# Fitting a minibinder to an archease surface

This site mixes acidic side chains with tyrosines. Covering aromatic rings is generally favorable, but taking water away from a carboxylate is costly unless a polar partner replaces it, and a binder here has to manage both. The target is an archease domain-containing protein from an unclassified Candidatus Omnitrophota bacterium.

Target sequence: MKRYEQFSHTADIGVRVFGRTLEELFENAAFAMFDIIADLDGLKGDITRDFELTAPNYEELLISWLDELLYNFYTKGIIFYKFEVTLVSADLINAKAFGRAVSDNRNRLKTEIKAATYYNLKIIKKDDYYEVDIIFDV

Starting binder, 85 residues: MEYYLSVLSNRELSEENIRAIQEKYPLELLEKEPEEGPAVRYRFRVLKIVGETPRDLADNVNRFLHKKEGVSGLFITTHIRPVPQ

The predicted pose of the binder on its target:
């Protein structure tokens, strides 16, 4: 099953993200976001970051997850390329992300993402997988 | 139900723009606190939600601040949270 597919939404970028579990859905959402930001092909690195975040529901949790990764990108200069989400519950995420310094890889940068938005944000359970459409403000 | 809006910025936002969002949206600034490095967190009481969802308010404020600040490299999060009962 593919991780995500991109679609156009006016001047912004939309992604439809897939996962067999919520953990996989959150991993693939993070991957989709960074795959828009930078060329991740062959990227490897020595940076890891651990995350424990809380929010009142799954959709708020997803936005908090993506925002925290974006915060690290903009403030710490890290391109993340791999994600391991170990737990998603109704109000908690535990995860690890793997990255490389932007300073070594500025030529990989593609699209600036200003925010992951709440526009029509709804995690939908299908028979045996989850999906979510995310609109990024670029 | 009562909400607050948490705005985290990777740098201090202009007082003019903080005032502008309180005039344009149903928000009242409660706190401005330093965060790591140059980052600043602003917490607003949400006075009412009319015609929109709380999430729409968060998105609209985020977009407004990005537009008004108009600088490269600016990162702003906006999260709306219910106040515990």
């Amino acid at each position: 099953m593919k991780r995500y597919e991109q679609f156009s939404h006016t001047a912004d970028i939309g992604v439809r993200v897939f996962g067999r579990t919520l953990e996989e859905l959150f991993e693939n959402a993070a991957f989709a976001m960074f795959d828009i930001i930078a060329d991740l092909d062959g990227l490897k690195g020595d940076i890891t970051r651990d995350f424990e975040l809380t929010a009142p529901n799954y959709e708020e949790l997803l936005i908090s997850w993506l925002d925290e990764l974006l915060y690290n990108f903009y403030t710490k200069g890290i391109i993340f390329y791999k994600f391991e989400v170990t737990l998603v519950s109704a109000d908690l995420i535990n995860a690890k992300a793997f990255g490389r310094a932007v300073s070594d890889n500025r030529n990989r940068l593609k699209t600036e993402i200003k925010a992951a938005t709440y526009y029509n944000l709804k995690i939908i359970k299908k028979d045996d997988y989850y999906e979510v459409d995310i609109i990024f403000d670029v | 139900m009562e909400y607050y809006l948490s705005v985290l910025s990777n740098r201090e936002l202009s007082e003019e723009n903080i005032r502008a969002i309180q005039e344009k949206y149903p928000l009242e600034l409660l706190e401005k606190e330093p965060e790591e490095g140059p980052a600043v967190r602003y917490r607003f009481r949400v006075l009412k939600i009319v015609g929109e969802t709380p999430r729409d308010l968060a998105d609209n404020v985020n977009r407004f601040l990005h537009k008004k600040e108009g600088v490269s490299g600016l990162f702003i999060t906006t999260h709306i949270r219910p106040v515990p009962q």

All structures and binding outcomes here are computer predictions, not measurements. Each round mutates the binder, starting from the running best and comparing against it.

## Strand 4 and the neighboring loop

Round 1 tries R81V: predicted to be a better binder. The strand 4 arginine forms a salt bridge with target E60, while valine makes no lasting contact, so the contacts do not explain the gain. Binder R55 also pairs with E60, which may make a second arginine dispensable. R81V is carried forward.

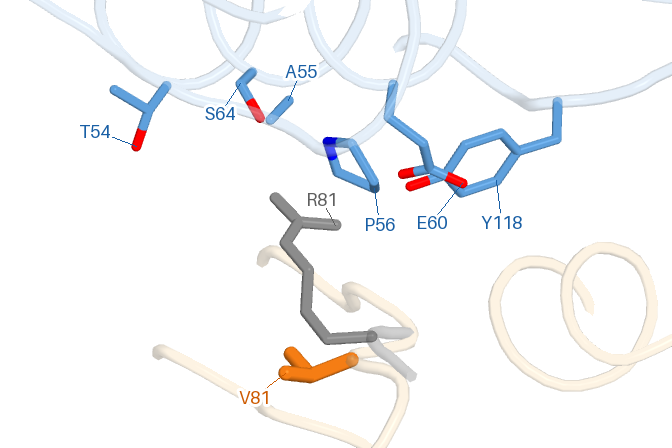
R81V near target P56, E60 and S64, with the old side chain gray, the new one orange and target residues blue. Here and below, any dashes link polar atoms that lie close in one sampled model; the text goes by what most predictions agree on, which may be fewer bonds.

In round 2, it would seem that H79K leaves predicted affinity about where it was. On strand 4, histidine lies against target S64 and D67 and hydrogen-bonds to D67. Lysine touches and hydrogen-bonds to S64 instead, plausibly an even trade. The running best keeps H79.

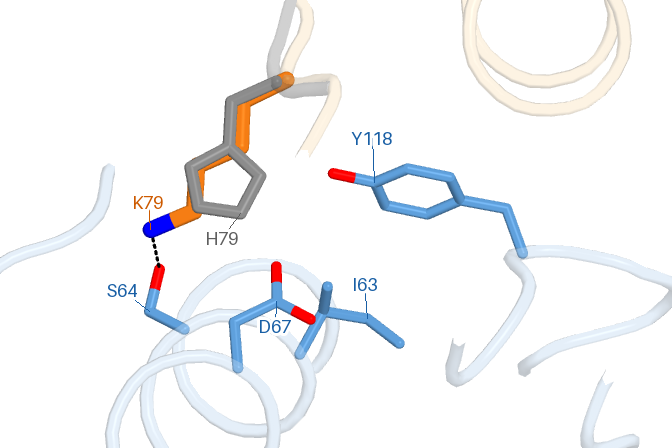
H79K with target I63, S64, D67 and Y118.

Round 3 makes K67R+F75Y, and predicted binding deteriorates sharply, with no reliable bound structure. Binder K67, on helix 2, has no persistent contact to lose, but the loop residue F75 nestles against target D67, L70, Y71 and Y74. An added hydroxyl may be hard to accommodate there, though the two mutations cannot be separated. Neither is kept.

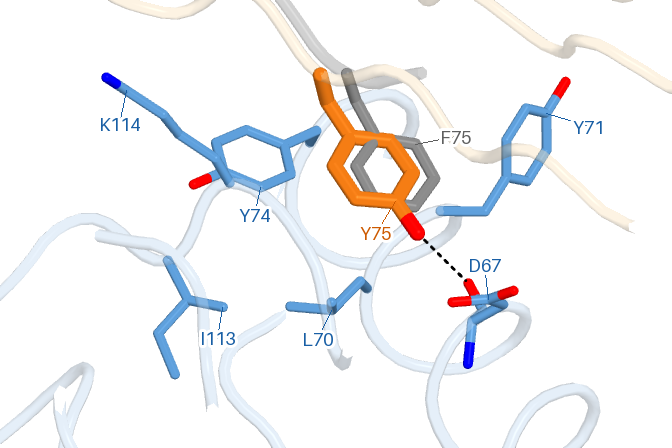
F75Y among target D67, L70, Y71 and Y74.

## Around the target's E60

If the binder is given A39S+R55H+V81R in round 4, it is predicted to bind better. On strand 3, S39 turns a glancing contact with target Y71 into packing and a hydrogen bond. On helix 2, H55 gives up arginine's hydrogen bond to target N57 and salt bridge to E60, but hydrogen-bonds to E60 and still rests on Y118. The restored R81 takes up the E60 salt bridge, touches target P56 and hydrogen-bonds to S64. Perhaps one arginine beside E60 suits the site better than two. All three mutations are kept and share the credit.

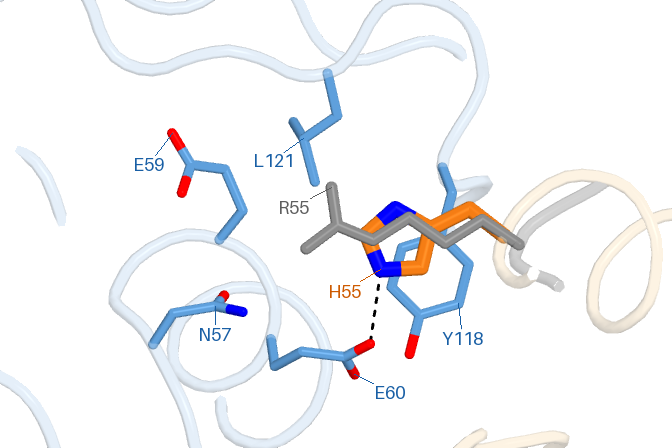
R55H near target N57, E60 and Y118.

Round 5's H66E+G73Q+R81N may render the binder far weaker in the model, which finds no convincing way to dock it. Before mutation, H66 on helix 2 leans on target K114, and the loop residue G73 grazes target Y74 and E112. Asparagine at 81 lacks the charge and reach that arginine offers target E60, but any of the three could be responsible. The set is discarded.

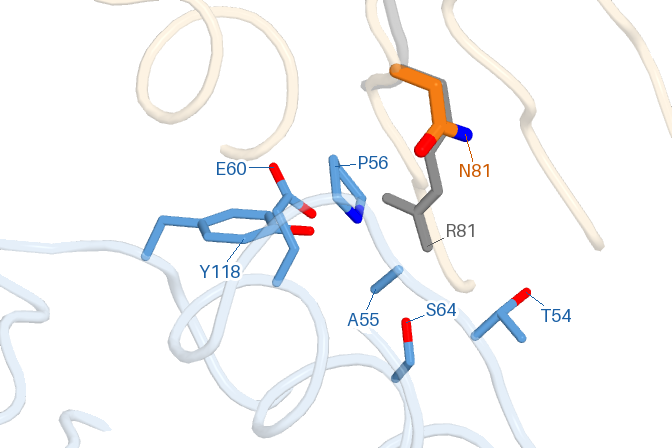
R81N, laid onto the earlier design's pose, near target P56, E60 and S64.

In round 6's E36D+D59T+R81N variant, predicted recognition of the target is much poorer. On strand 2, D36 preserves the salt bridge to target K76, whereas N81 loses arginine's contacts. On helix 2, D59 packs against target T117 and Y118 and hydrogen-bonds to the backbone of Y118 and Y119; threonine merely brushes Y118. Binder A58 also leaves target Y118, and binder F75 leaves target D67. Positions 59 and 81 are the likelier causes, and nothing is kept.

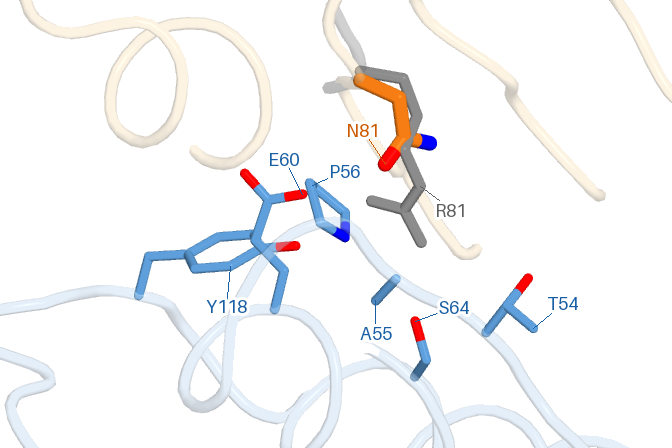
R81N with target P56, E60 and S64.

Round 7 tries R81M alone: predicted to be a worse binder. Methionine is long but uncharged, and holds none of arginine's contacts with target P56, E60 and S64. Yet removing this arginine helped in round 1. Its value may depend on its neighbors, since R55 is no longer there to pair with target E60. R81 stays.

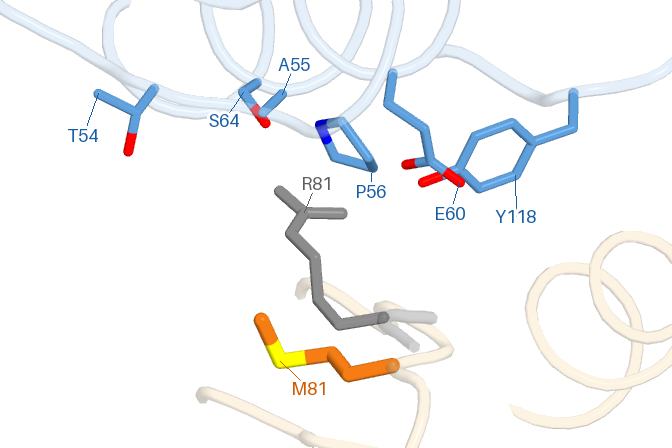
R81M near target P56, E60 and S64.

## The target's helical face, from D67 to K76

In round 8, it would seem that E36A+N62D leaves predicted affinity far lower, with no dependable model of the complex. Alanine cannot make E36's salt bridge to target K76. On helix 2, N62 only skims target A115, and aspartate puts a charge there that may lack a partner. Either could matter, and both are dropped.

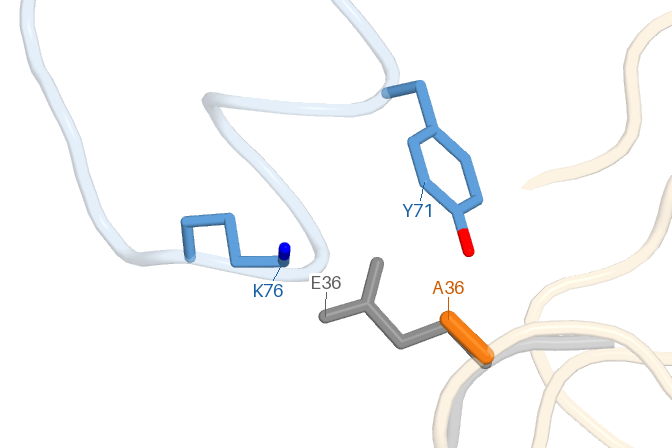
E36A, laid onto the earlier design's pose, with target Y71 and K76.

Round 9 makes S14A+T77S, and predicted binding improves over the running best. Loop position 14 stays clear of the target, and on strand 4 serine lies against target D67 as threonine does. Hydrogen bonds appear elsewhere, from binder H66 to the backbone of target K114, and from binder S72 and the G73 backbone to target E112. The smaller side chain might let the surfaces settle differently, though neither mutation is tested alone. Both are kept.

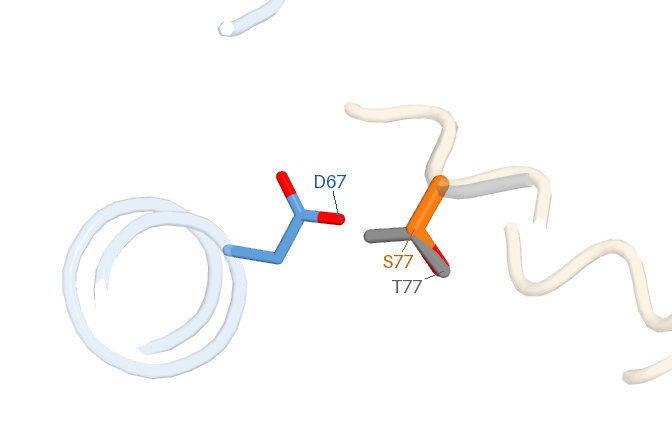
T77S beside target D67.

Given M1Q+H79K in round 10, the binder is expected to bind better. Position 1 has no regular target contact either way. H79 by now touches target I63 and hydrogen-bonds to D67 and Y118; lysine instead rests on target S64 and forms a salt bridge with D67. Binder S77 swaps packing for a hydrogen bond to that aspartate, while binder S72 and R81 lose their hydrogen bonds to target E112 and S64. H79K was neutral in round 2, without the salt bridge, so its benefit may depend on the surroundings. The pair is carried forward.

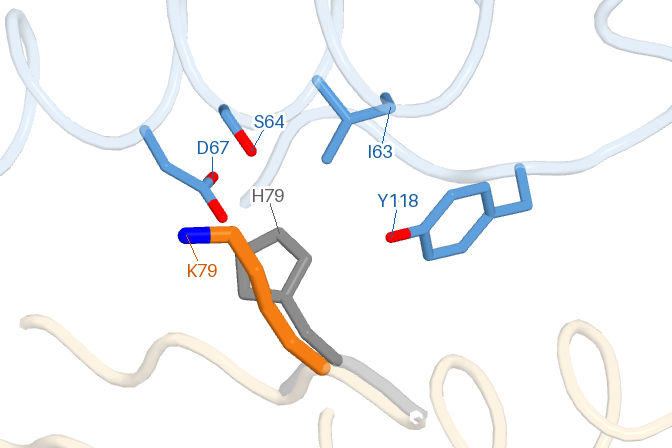
H79K near target I63, S64, D67 and Y118.

Round 11's P26N+S39A+D56E may render the binder stronger in the model. Positions 26, in a loop, and 56, on helix 2, stay off the target. A39 gives up serine's hydrogen bond to target Y71 but still packs against it. Binder N10 gains a hydrogen bond to target T75, binder P38 settles against T75, and the binder's E36 backbone hydrogen-bonds to Y71. These may outweigh the loss of binder L8's contact with Y71 and binder H66's bond to the target K114 backbone. All three are kept.

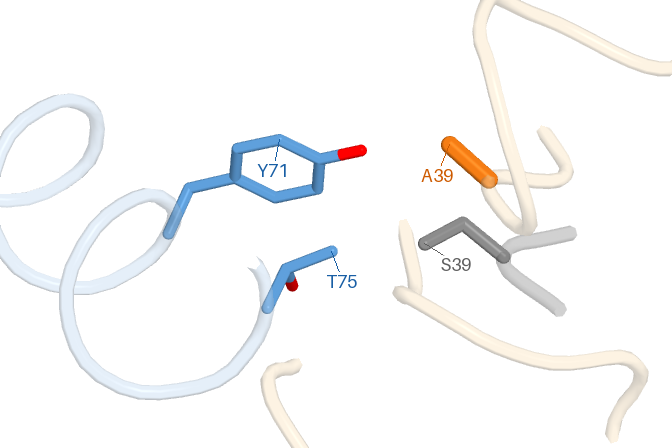
S39A with target Y71 and T75.

## Helix 2 and the rim of the interface

In round 12's R63N+S77A variant, predicted recognition is poorer. On helix 2, R63 forms salt bridges with target D12 and D137, while asparagine manages only a hydrogen bond to D137. A77 still touches target D67 but has no hydroxyl to bond with it. Both mutations thus deprive carboxylates of partners, a plausible cause, and round 11's new contacts also vanish. Neither is kept.

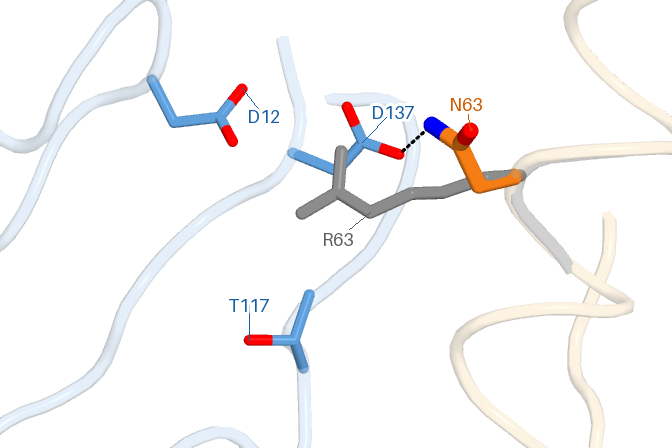
R63N near target D12, T117 and D137.

Round 13 tries E36M+G73F: predicted to be a worse binder. M36 retains the hydrogen bond to target Y71, which needs only the backbone. F73 packs against target Y74, and binder H66 regains its bond to the target K114 backbone, but binder N10 loses target T75. The added bulk may shift the fit, or the lost charge may matter. The running best is unchanged.

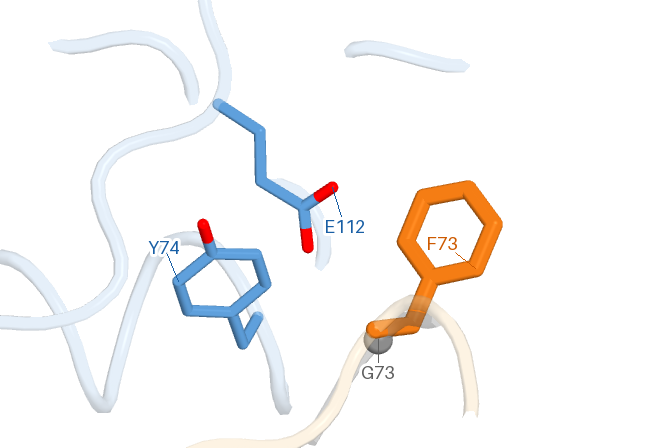
G73F with target Y74 and E112.

In round 14, it would seem that H55S+R63N leaves predicted affinity far lower. S55 still touches target Y118 but loses the hydrogen bond to E60, and N63 hardly reaches target D137. Binder N10 and E36 also lose their bonds to target T75 and Y71. R63N is shared with round 12, which casts suspicion on it without isolating it. Both mutations are dropped.

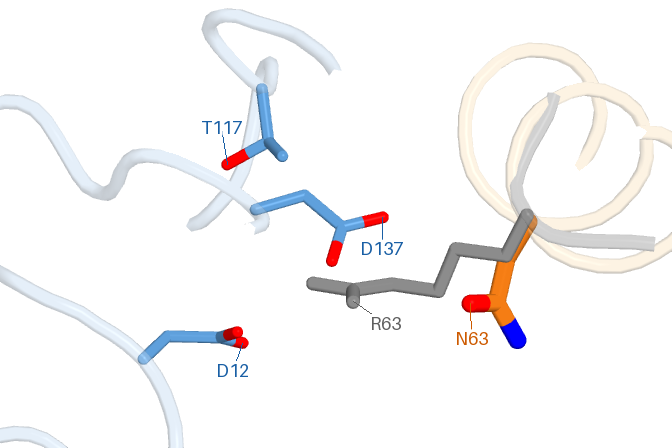
R63N beside target D12, T117 and D137.

Round 15 makes P38M+D59I+T78M, and predicted binding deteriorates greatly. M38, in a loop, loses proline's contact with target T75, while position 78 on strand 4 remains marginal. I59 touches target T117, but its side chain cannot accept hydrogen bonds from the backbone of target Y118 and Y119. As in round 6, losing this aspartate accompanies a large drop, although other mutations come with it. None is kept.

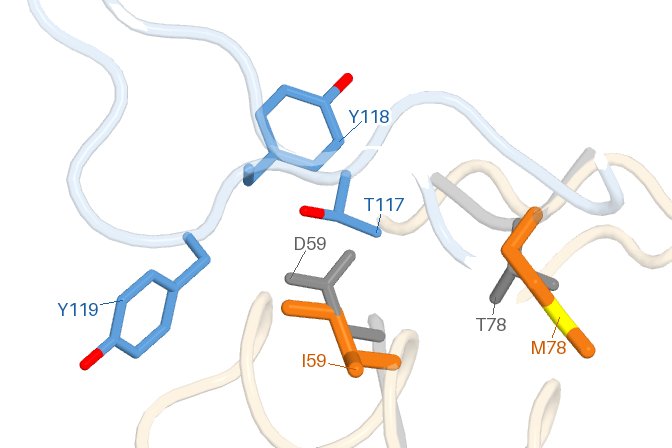
D59I and T78M near target T117, Y118 and Y119.

If the binder is given H66V in round 16, it is predicted to bind worse. Valine, like histidine, packs against target K114, so the local contact does not explain the decline. Farther away, binder N10 and P38 lose packing on target T75, and the E36 backbone loses its bond to target Y71. The branched side chain may alter how helix 2 sits. H66 stays.

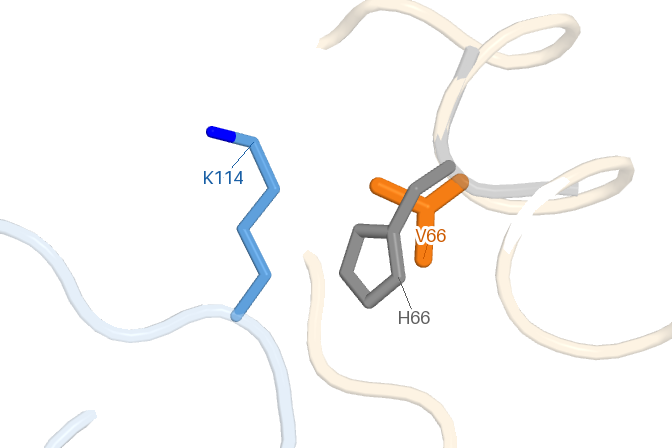
H66V beside target K114.

## What this target wants

The best design comes from round 11. It has a confidently modelled interface and is predicted to bind far better than the start. Its net mutations are M1Q+S14A+P26N+R55H+D56E+T77S+H79K.

Final binder: QEYYLSVLSNRELAEENIRAIQEKYNLELLEKEPEEGPAVRYRFRVLKIVGETPHELADNVNRFLHKKEGVSGLFISTKIRPVPQ

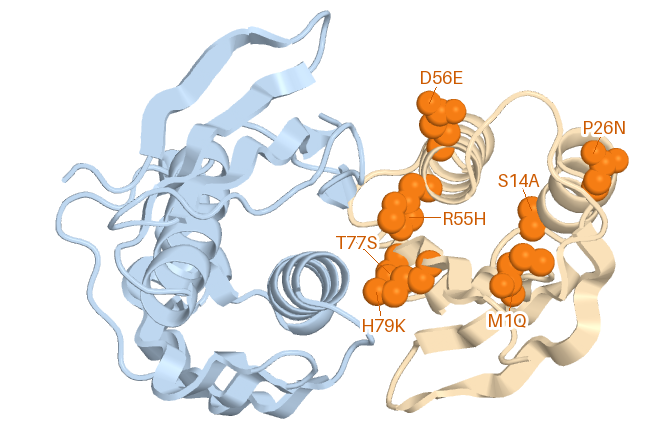
The whole final complex, with the target pale blue, the binder pale orange and side chains that differ from the start as orange spheres.

The predictions favor giving the target's carboxylates positive or hydrogen-bonding partners: binder R63 for target D12 and D137, binder K79 and S77 for target D67, and binder H55 and R81 for target E60. The preferences at 79 and 81 appear to depend on context. The binder's own carboxylate at D59 seems suited to the backbone of target Y118 and Y119.

For packing, they favor keeping binder F75 against target L70, Y71 and Y74, a small residue at 39 against target Y71, binder A58 on target Y118, and binder H66 on target K114. Binder N10 and P38 cover target T75.

They disfavor valine at 66 and, alongside H55, methionine at 81. With less certainty, because these mutations come in groups, they also argue against replacing D59, shortening R63, enlarging G73, adding a hydroxyl to F75 or introducing a negative charge at 62.